Engineer: The target is a restriction system protein with an Mrr-like N-terminal domain, from the Parcubacteria group: MDNTNFEQKILERMSALEQRVDKLENGGSKTVNAHGVAKKLSIKEFIMTKKLDDDVKRTLAIAYFIEHMENTKPFNTEDLKKAFRLAKISLPLNINDKINMNIRVGRIMEAEEKKDSKKAWELTATGETFVENELNK

The starting design is a 63-residue minibinder: SNEERYKRILMQILEDILPRTEQILRELRAAFARQGTERLRQMIARGERLAGRVLGLMAEVRQ

In silico complex, binder last:
């Protein structure tokens, strides 16, 4: 492998990291609404911080992100499908099954109100804590 | 609060970026030690500036 190929690969890696940092500097520091820094973290960046080795965990982490970072609460299956698509993560074959598995272990619960006339959900405190503390790389 | 969640997530992102930047610098410095060129020196300087930006953001989050 010659020096030109090595140097080019390093430049590509460095440029990608620079772009990630640019977004954090511009999105986090320059977007302010009236009563809160309306900071827009990328769902892809968030997912990269998590250790998500199955669809149950991926569904929970994505639900966490849209609920707390995008204020999508409650969420329904369409909210989750959109978020999977934006995260560039393959949609589970049966996303309702993954929601139900998270309900079974007490990390997701059915919301009191429907959304768009459909069942909707939200994270429990247990689910929030699990994503924040147990799913980190 | 959502502000605390934002800061926590942001720190985790920075903690992913910093080791990747440091790895690039290790590779560049090894290459420079084998055959130091002006191009490699400039790439190292760029990587060091990037690391500084990341560390600066981490310091801001900790305030």
């Amino acid at each position: 492998m010659d020096n030109t190929n090595f140097e080019q690969k390093i430049l590509e890696r460095m440029s990608a990291l620079e772009q990630r940092v640019d977004k954090l500097e511009n999105g986090g520091s320059k977007t302010v609404n009236a009563h809160g820094v309306a900071k827009k973290l990328s769902i892809k960046e968030f997912i990269m911080t998590k250790k998500l080795d199955d669809d149950v965990k991926r569904t929970l982490a994505i639900a966490y992100f849209i609920e707390h970072m995008e204020n999508t609460k409650p969420f329904n299956t369409e909210d989750l499908k959109k978020a999977f698509r934006l995260a560039k993560i393959s949609l589970p074959l049966n996303i309702n099954d993954k929601i139900n598995m998270n309900i079974r272990v007490g990390r997701i619960m059915e919301a009191e109100e429907k959304k768009d006339s459909k069942k909707a959900w939200e994270l429990t405190a247990t689910g929030e804590t699990f994503v924040e503390n147990e799913l980190n790389k | 609060s959502n502000e605390e969640r934002y800061k926590r997530i942001l720190m985790q992102i920075l903690e992913d970026i910093l080791p990747r930047t440091e790895q690039i610098l290790r590779e560049l410095r090894a290459a420079f030690a084998r055959q130091g060129t002006e191009r490699l020196r400039q790439m190292i300087a760029r990587g060091e500036r990037l690391a500084g930006r990341v560390l600066g953001l981490m310091a801001e989050v900790r305030q």

How does it sit?

Analyst: Every structure and change in binding here comes from computation, not laboratory measurement. The binder lays two helices along the target helix running from Phe6 to Glu25. The start of the binder's first helix also reaches a patch around target Leu41, Phe46 and Met69. Salt bridges flank these hydrophobic contacts.

Engineer: Is binding lost with R20V, T21I, L28I and V54T in the binder?

Analyst: No, it is predicted to improve. Binder Val20 keeps the contact with target Leu17 without placing a positive charge beside target Arg20. Binder Ile28 holds target Ile10 but lets go of Phe6, and binder positions 21 and 54 still only graze the target. No single substitution can take the credit. This mutant becomes the incumbent, the best so far and the base for what follows.

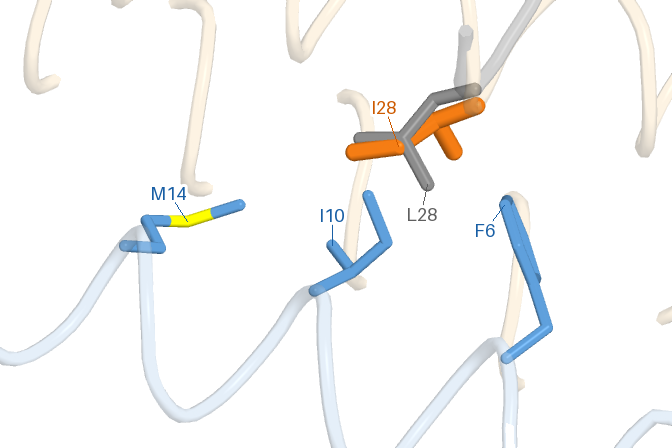
L28I near target Phe6, Ile10 and Met14, with the old side chain gray, the new one orange and target residues blue. Throughout, dashed lines are the polar contacts of just the one model drawn; the discussion ignores those that don't recur across predictions.

Engineer: Classify the effect of Y6A, M43K, R46Q and R53Q on binding: increased, decreased or unchanged.

Analyst: Sharply decreased, in the prediction, with no reliable pose. The mutant removes a ring that rests on target Leu41, puts a charge where binder Met43 meets target Ile10 and Leu11, and gives up salt bridges to target Glu18, Asp22 and Glu25. Any of these could matter.

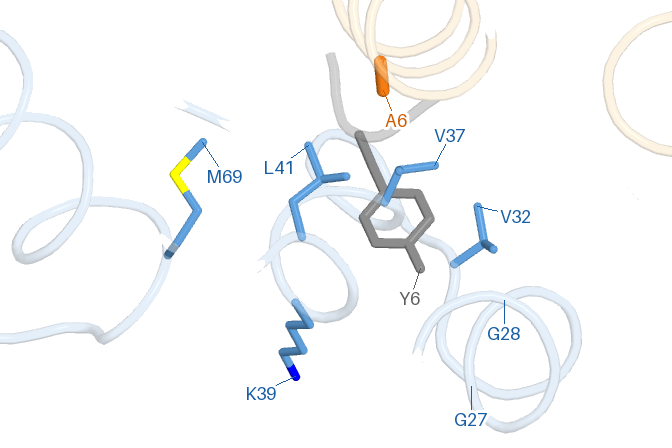
Y6A with target residues including Gly28, Lys39 and Leu41.

Engineer: Identify the impact of L14M, A31F, R39Y and R46F on binding strength.

Analyst: Predicted strength falls steeply, and the placement is again uncertain. In the incumbent, binder Arg39 and Arg46 pair with target Glu7 and Glu18. Aromatic rings cannot replace those charges, which may explain the drop.

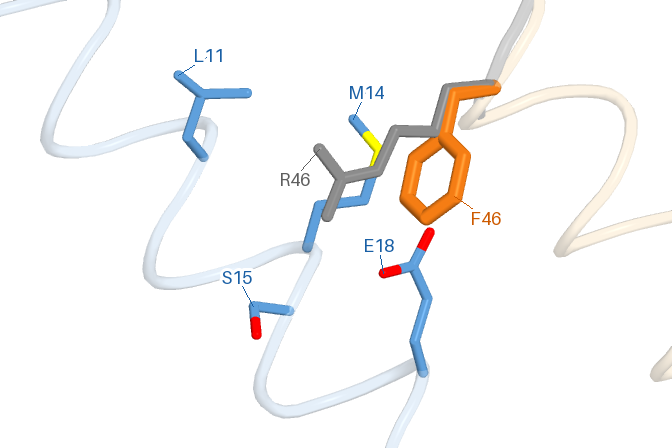
R46F, laid onto the incumbent's pose, with target Leu11, Met14, Ser15 and Glu18.

Engineer: Do E22K, A31D and R53K cost binding?

Analyst: Yes, heavily, in the model, and no dependable pose emerges. Binder Glu22 has no steady target contact to lose, Ala31 lies against target Phe6, and lysine keeps the charge at binder position 53. The old contacts don't single out a cause.

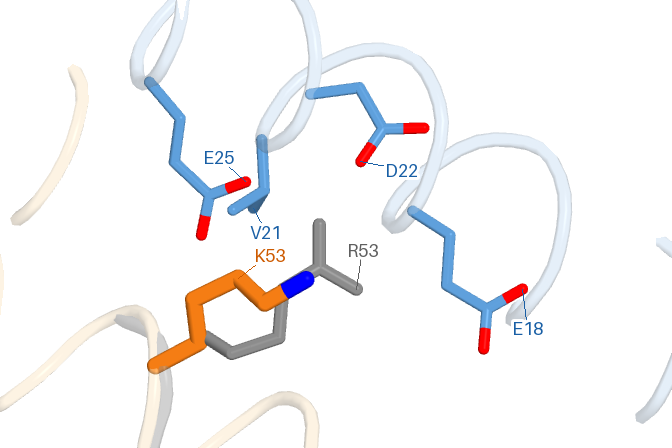
R53K, laid onto the incumbent's pose, with target Glu18, Val21, Asp22 and Glu25.

Engineer: Is binding increased, decreased or unchanged by L10Y, Q12S and I13Y?

Analyst: Decreased, as computed. Both new tyrosines touch target Leu24, but position 10 loses target Leu41, and position 13 loses target Glu45 and Thr49. Binder Ser12 drops the glutamine's hydrogen bond to target Asn136. The binder shifts and loses its hold on target His68, perhaps because the rings are too bulky.

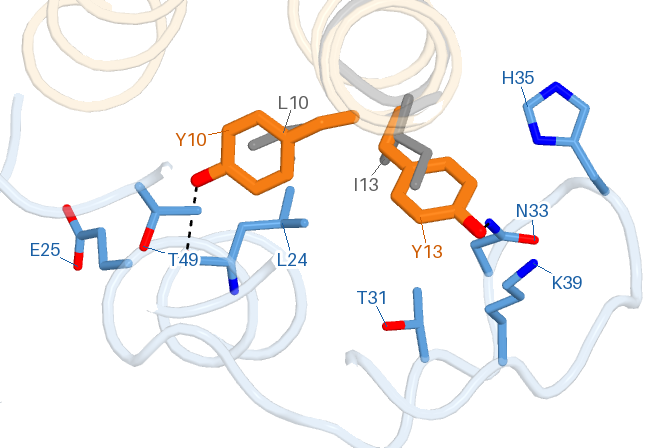
I13Y and L10Y, with the old binder laid onto the new pose, near target Leu24, Lys39 and Thr49.

Engineer: What do R8S, L10Y, I24L and R46Q do to binding strength?

Analyst: Predicted strength decreases. Binder Ser8 loses the arginine's hydrogen bonds to target Glu132 and Asn133, and binder Gln46 trades a salt bridge to target Glu18 for a hydrogen bond. Binder Leu24 adds target Met14, and Tyr10 keeps target Leu41 this time. Still, the contacts with target His68 vanish, as in the previous mutant with L10Y.

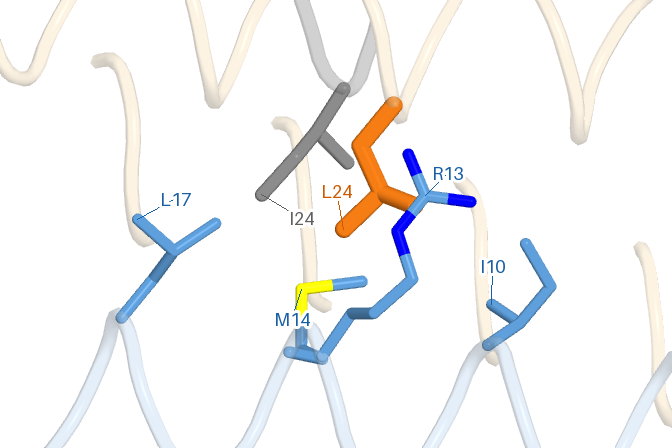
I24L with target Ile10, Arg13, Met14 and Leu17.

Engineer: Is binding lost with Y6L, R8P, D16S and R53K?

Analyst: Yes, modelled binding declines. Binder Leu6 still reaches target Leu41, and Lys53 keeps the arginine's salt bridges. Binder Pro8, however, loses target Glu132 and Asn133, while binder Arg5 and Ile9 come off target Met69. Proline lacks a backbone hydrogen-bond donor, so it may also unsettle the helix.

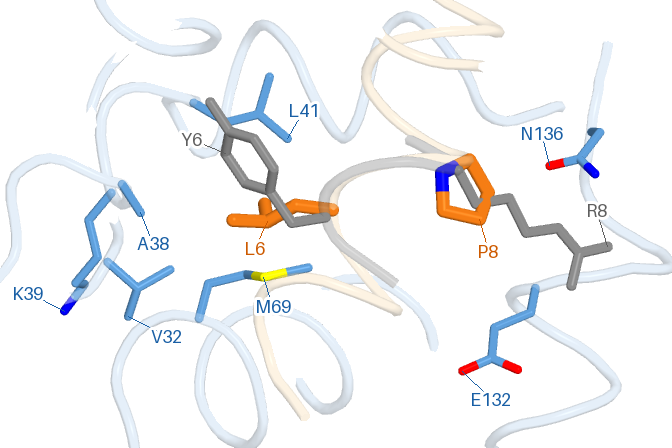
Y6L and R8P with target residues including Leu41, Met69 and Glu132.

Engineer: Classify the effect of V20R, A31D and A59E.

Analyst: Predicted binding is increased, making this the new incumbent. Binder Arg20 returns, close to the like charges of target Arg20 and Lys137, yet binder Asp16 regains its salt bridge to target Arg20 and binder Ile17 regains target Val21. Those recoveries may outweigh the repulsion. Binder Asp31 stays against target Phe6, and Glu59 has no steady partner.

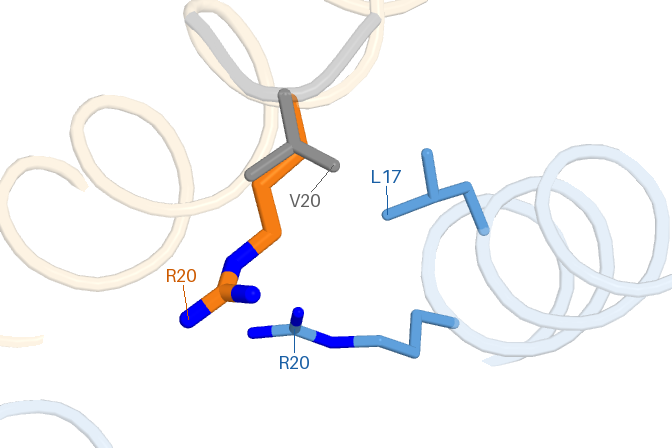
V20R with target Leu17 and Arg20.

Engineer: Identify the impact of Y6W, D31L and R39A.

Analyst: Computed binding strength drops sharply. Binder Trp6 gains target Ala38, Met69 and a hydrogen bond to the Lys39 backbone, but loses Leu41. Binder Leu31 keeps target Phe6, while Ala39 gives up the salt bridge to target Glu7. The added contacts apparently cannot make up for the lost ones.

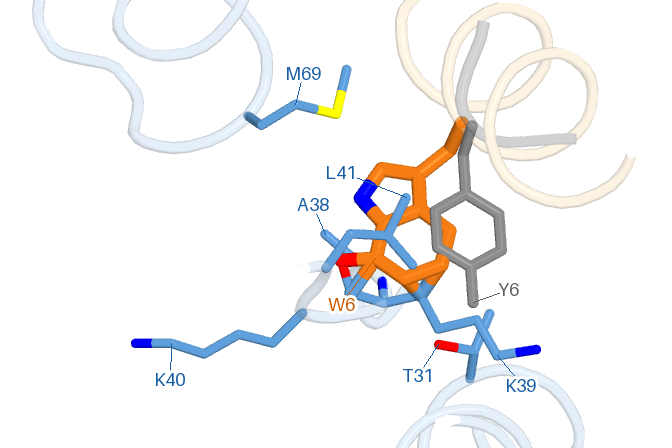
Y6W with target residues including Ala38, Lys39, Leu41 and Met69.

Engineer: Does binding suffer with I9V, Q12N and I21T?

Analyst: Yes, a large decline is predicted. Binder Val9 keeps target Leu41 and Phe46 but loses Met69, and binder Asn12 loses target Thr49 and Asn136. Each is a carbon shorter than before, so reach may matter here. Binder position 21 skims target Leu17 either way.

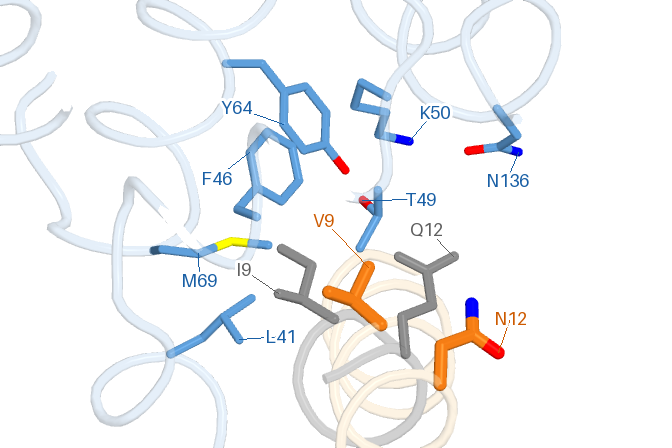
I9V and Q12N with target residues including Phe46, Thr49, Met69 and Asn136.

Engineer: Increased, decreased or unchanged with Y6A, I24L and R46Y?

Analyst: Greatly decreased, by prediction. Binder Ala6 touches only target Ala38, leaving Lys39 and Leu41, and binder Leu24 loses target Ile10. Binder Tyr46 adds target Leu11 and hydrogen-bonds to target Glu18, but the charge pairing is gone. Each loss is a plausible contributor.

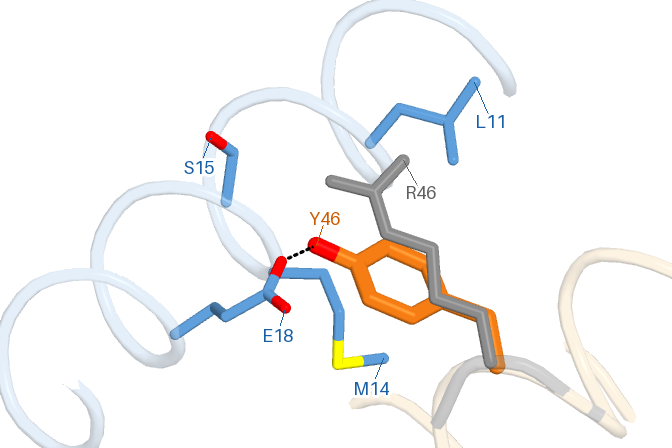
R46Y with target Leu11, Met14, Ser15 and Glu18.

Engineer: How do I13R, E27M and R53V affect binding strength?

Analyst: It is expected to fall a long way. Binder Arg13 retains only target Leu24, and the pose shifts, as it does with tyrosine there, suggesting the site suits a compact hydrophobic side chain. Binder Met27 picks up target Ile10 but forfeits the salt bridge to target Arg13. Binder Val53 cannot pair with target Asp22 or Glu25, and binder Arg5 loses its salt bridges too.

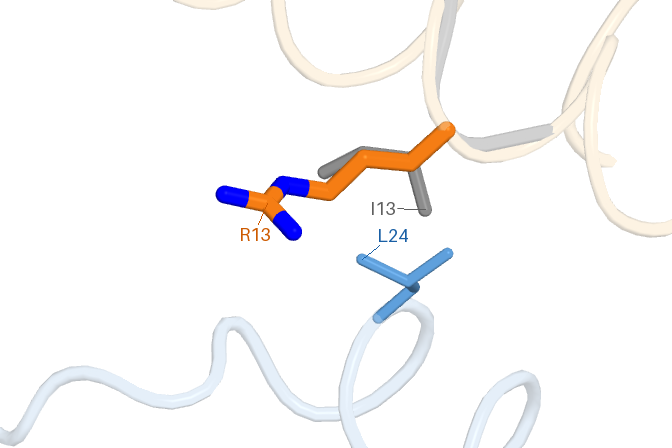
I13R, with the old binder laid onto the new pose, beside target Leu24.

Engineer: Is binding lost with P19R, R53K and T54V?

Analyst: No, the prediction is a gain, and this mutant becomes the incumbent. The contacts don't explain it: binder Lys53 keeps target Glu25 but loses Val21 and Asp22, binder Val54 only brushes target Val21, and binder Arg19 has no steady partner. Removing a proline from the middle of the first helix may steady it, though P19R is not tested alone.

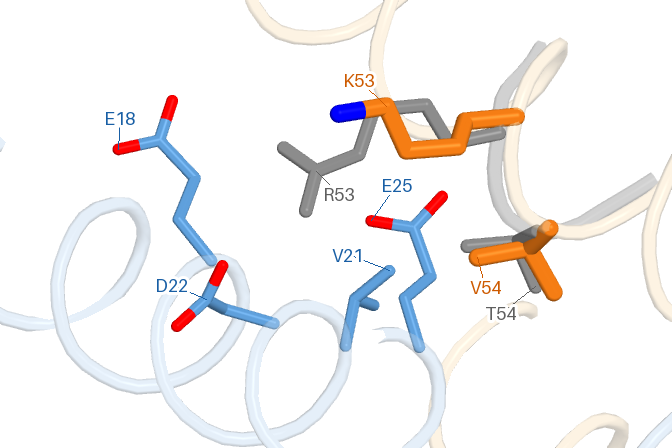
R53K and T54V with target Glu18, Val21, Asp22 and Glu25.

Engineer: Classify the effect of N2W, Q12T and E60K.

Analyst: Predicted binding is much decreased, with no trustworthy pose. In the incumbent, binder Asn2 hydrogen-bonds to the backbone of target His68, and binder Gln12 to target Asn136. Tryptophan may be too large for the first job and threonine too short for the second. Binder Glu60 has only a glancing contact to lose.

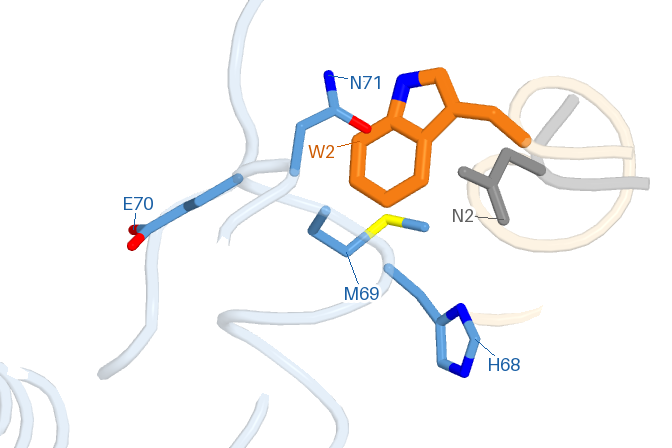
N2W, laid onto the incumbent's pose, with target His68, Met69, Glu70 and Asn71.

Engineer: Identify the impact of L10V, F32Y and R46V.

Analyst: Modelled strength decreases sharply. Binder Val10 keeps target Leu41 but loses Val32, and binder position 32, in the loop, stays free of steady contacts. Binder Val46 hardly reaches target Met14 or Glu18. Arginine probably suits that spot because its stem covers the methionine while its tip pairs with the glutamate.

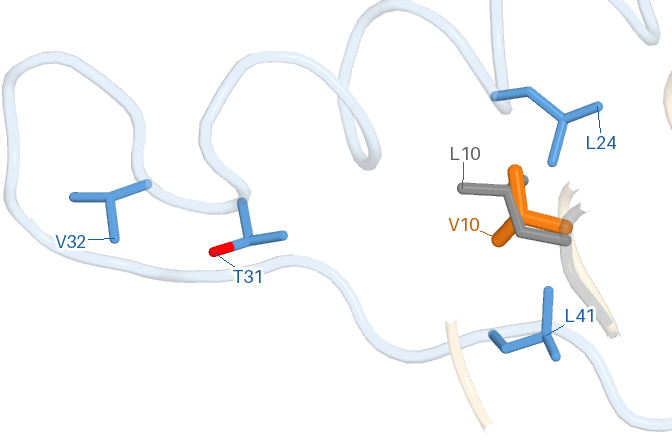
L10V with target Leu24, Thr31, Val32 and Leu41.

Engineer: Do I21T, I28L and K53R weaken binding?

Analyst: Yes, predicted binding declines, although binder Arg53 recovers target Val21 and Asp22. Binder Leu28 still meets target Ile10, and Thr21 still skims target Leu17, so the contacts offer no explanation. Isoleucine at 21 might support the binder's own fold, but that is conjecture.

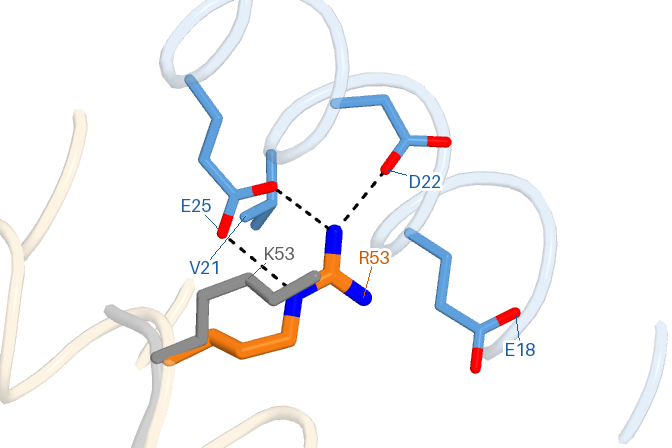
K53R with target Glu18, Val21, Asp22 and Glu25.

Engineer: Is binding increased, decreased or unchanged with Y6R, I9V and I21T?

Analyst: Strongly decreased, as modelled. Binder Arg6 loses target Lys39 and Leu41, and its hydrogen bond goes to the backbone of target Met69 instead of Lys39. Binder Val9 keeps all its partners this time, and position 21 changes little in contact. Losing the tyrosine ring is a plausible cause, though not an isolated one.

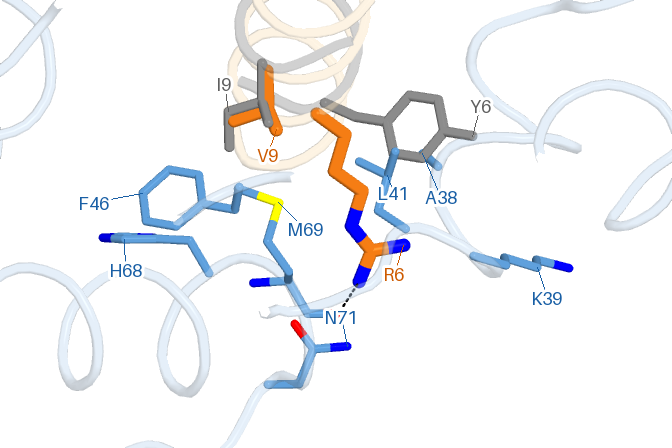
Y6R and I9V with target residues including Lys39, Leu41, Phe46 and Met69.

Engineer: What is the impact of Y6R, I28L and D31E?

Analyst: Predicted strength decreases greatly. Binder Arg6 holds target Leu41 and Met69 but loses Ala38 and Lys39. Binder Leu28 adds target Phe6, which binder Glu31 also touches, as the aspartate does. Tyrosine seems better able to span the patch while hydrogen-bonding at its edge.

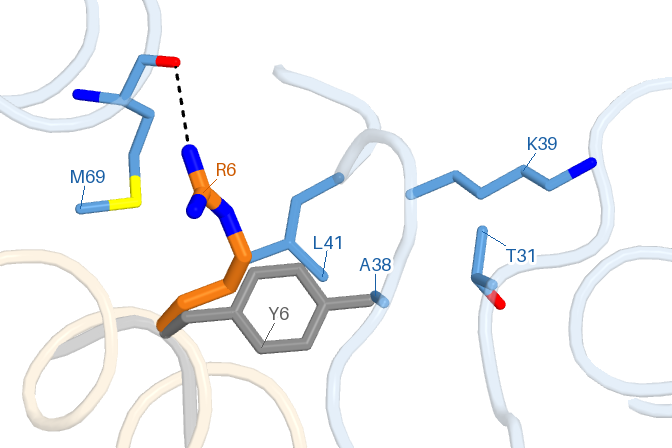
Y6R with target Thr31, Ala38, Lys39, Leu41 and Met69.

Engineer: Which design is best overall?

Analyst: The incumbent formed by P19R, R53K and T54V: SNEERYKRILMQILEDILRRIEQILREIRADFARQGTERLRQMIARGERLAGKVLGLMEEVRQ

It differs from the start by P19R, T21I, L28I, A31D, R53K and A59E, since positions 20 and 54 have reverted. It is predicted to bind far better, with a confidently modelled interface.

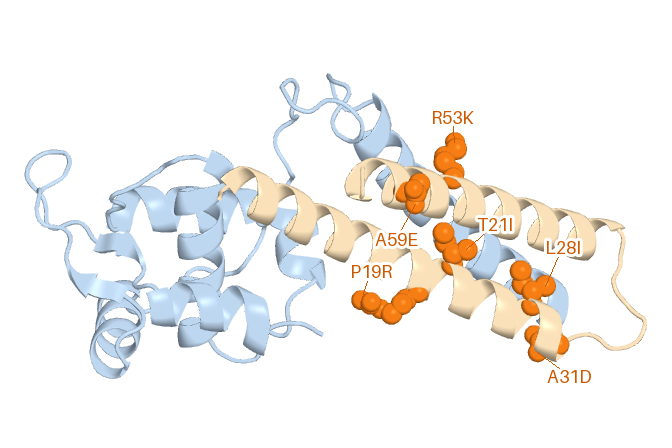
The final complex, with the target pale blue, the binder pale orange and side chains that differ from the start as orange spheres.

Engineer: What does this target want from a binder?

Analyst: The predictions favor tyrosine at binder position 6, with Ile9 and Leu10, over the patch around target Leu41 and Met69. Along the target's first helix, they favor aliphatic side chains at binder positions 13, 17, 24, 28, 43 and 50. Binder Asn2 and Gln12 supply hydrogen bonds to target His68 and Asn136.

The favored charges complement the target: binder Arg5 and Arg8 near target Glu128 and Glu132, and binder Arg39, Arg46 and Lys53 facing target Glu7, Glu18 and Glu25. Binder Asp16 and Glu27 answer target Arg20 and Arg13.

The predictions weigh against replacing binder Tyr6 or Arg46, shortening Ile9 or Gln12, enlarging Leu10 or Ile13, returning position 21 to threonine, and putting proline in the first helix. Because substitutions always come in groups, each of these preferences is an inference.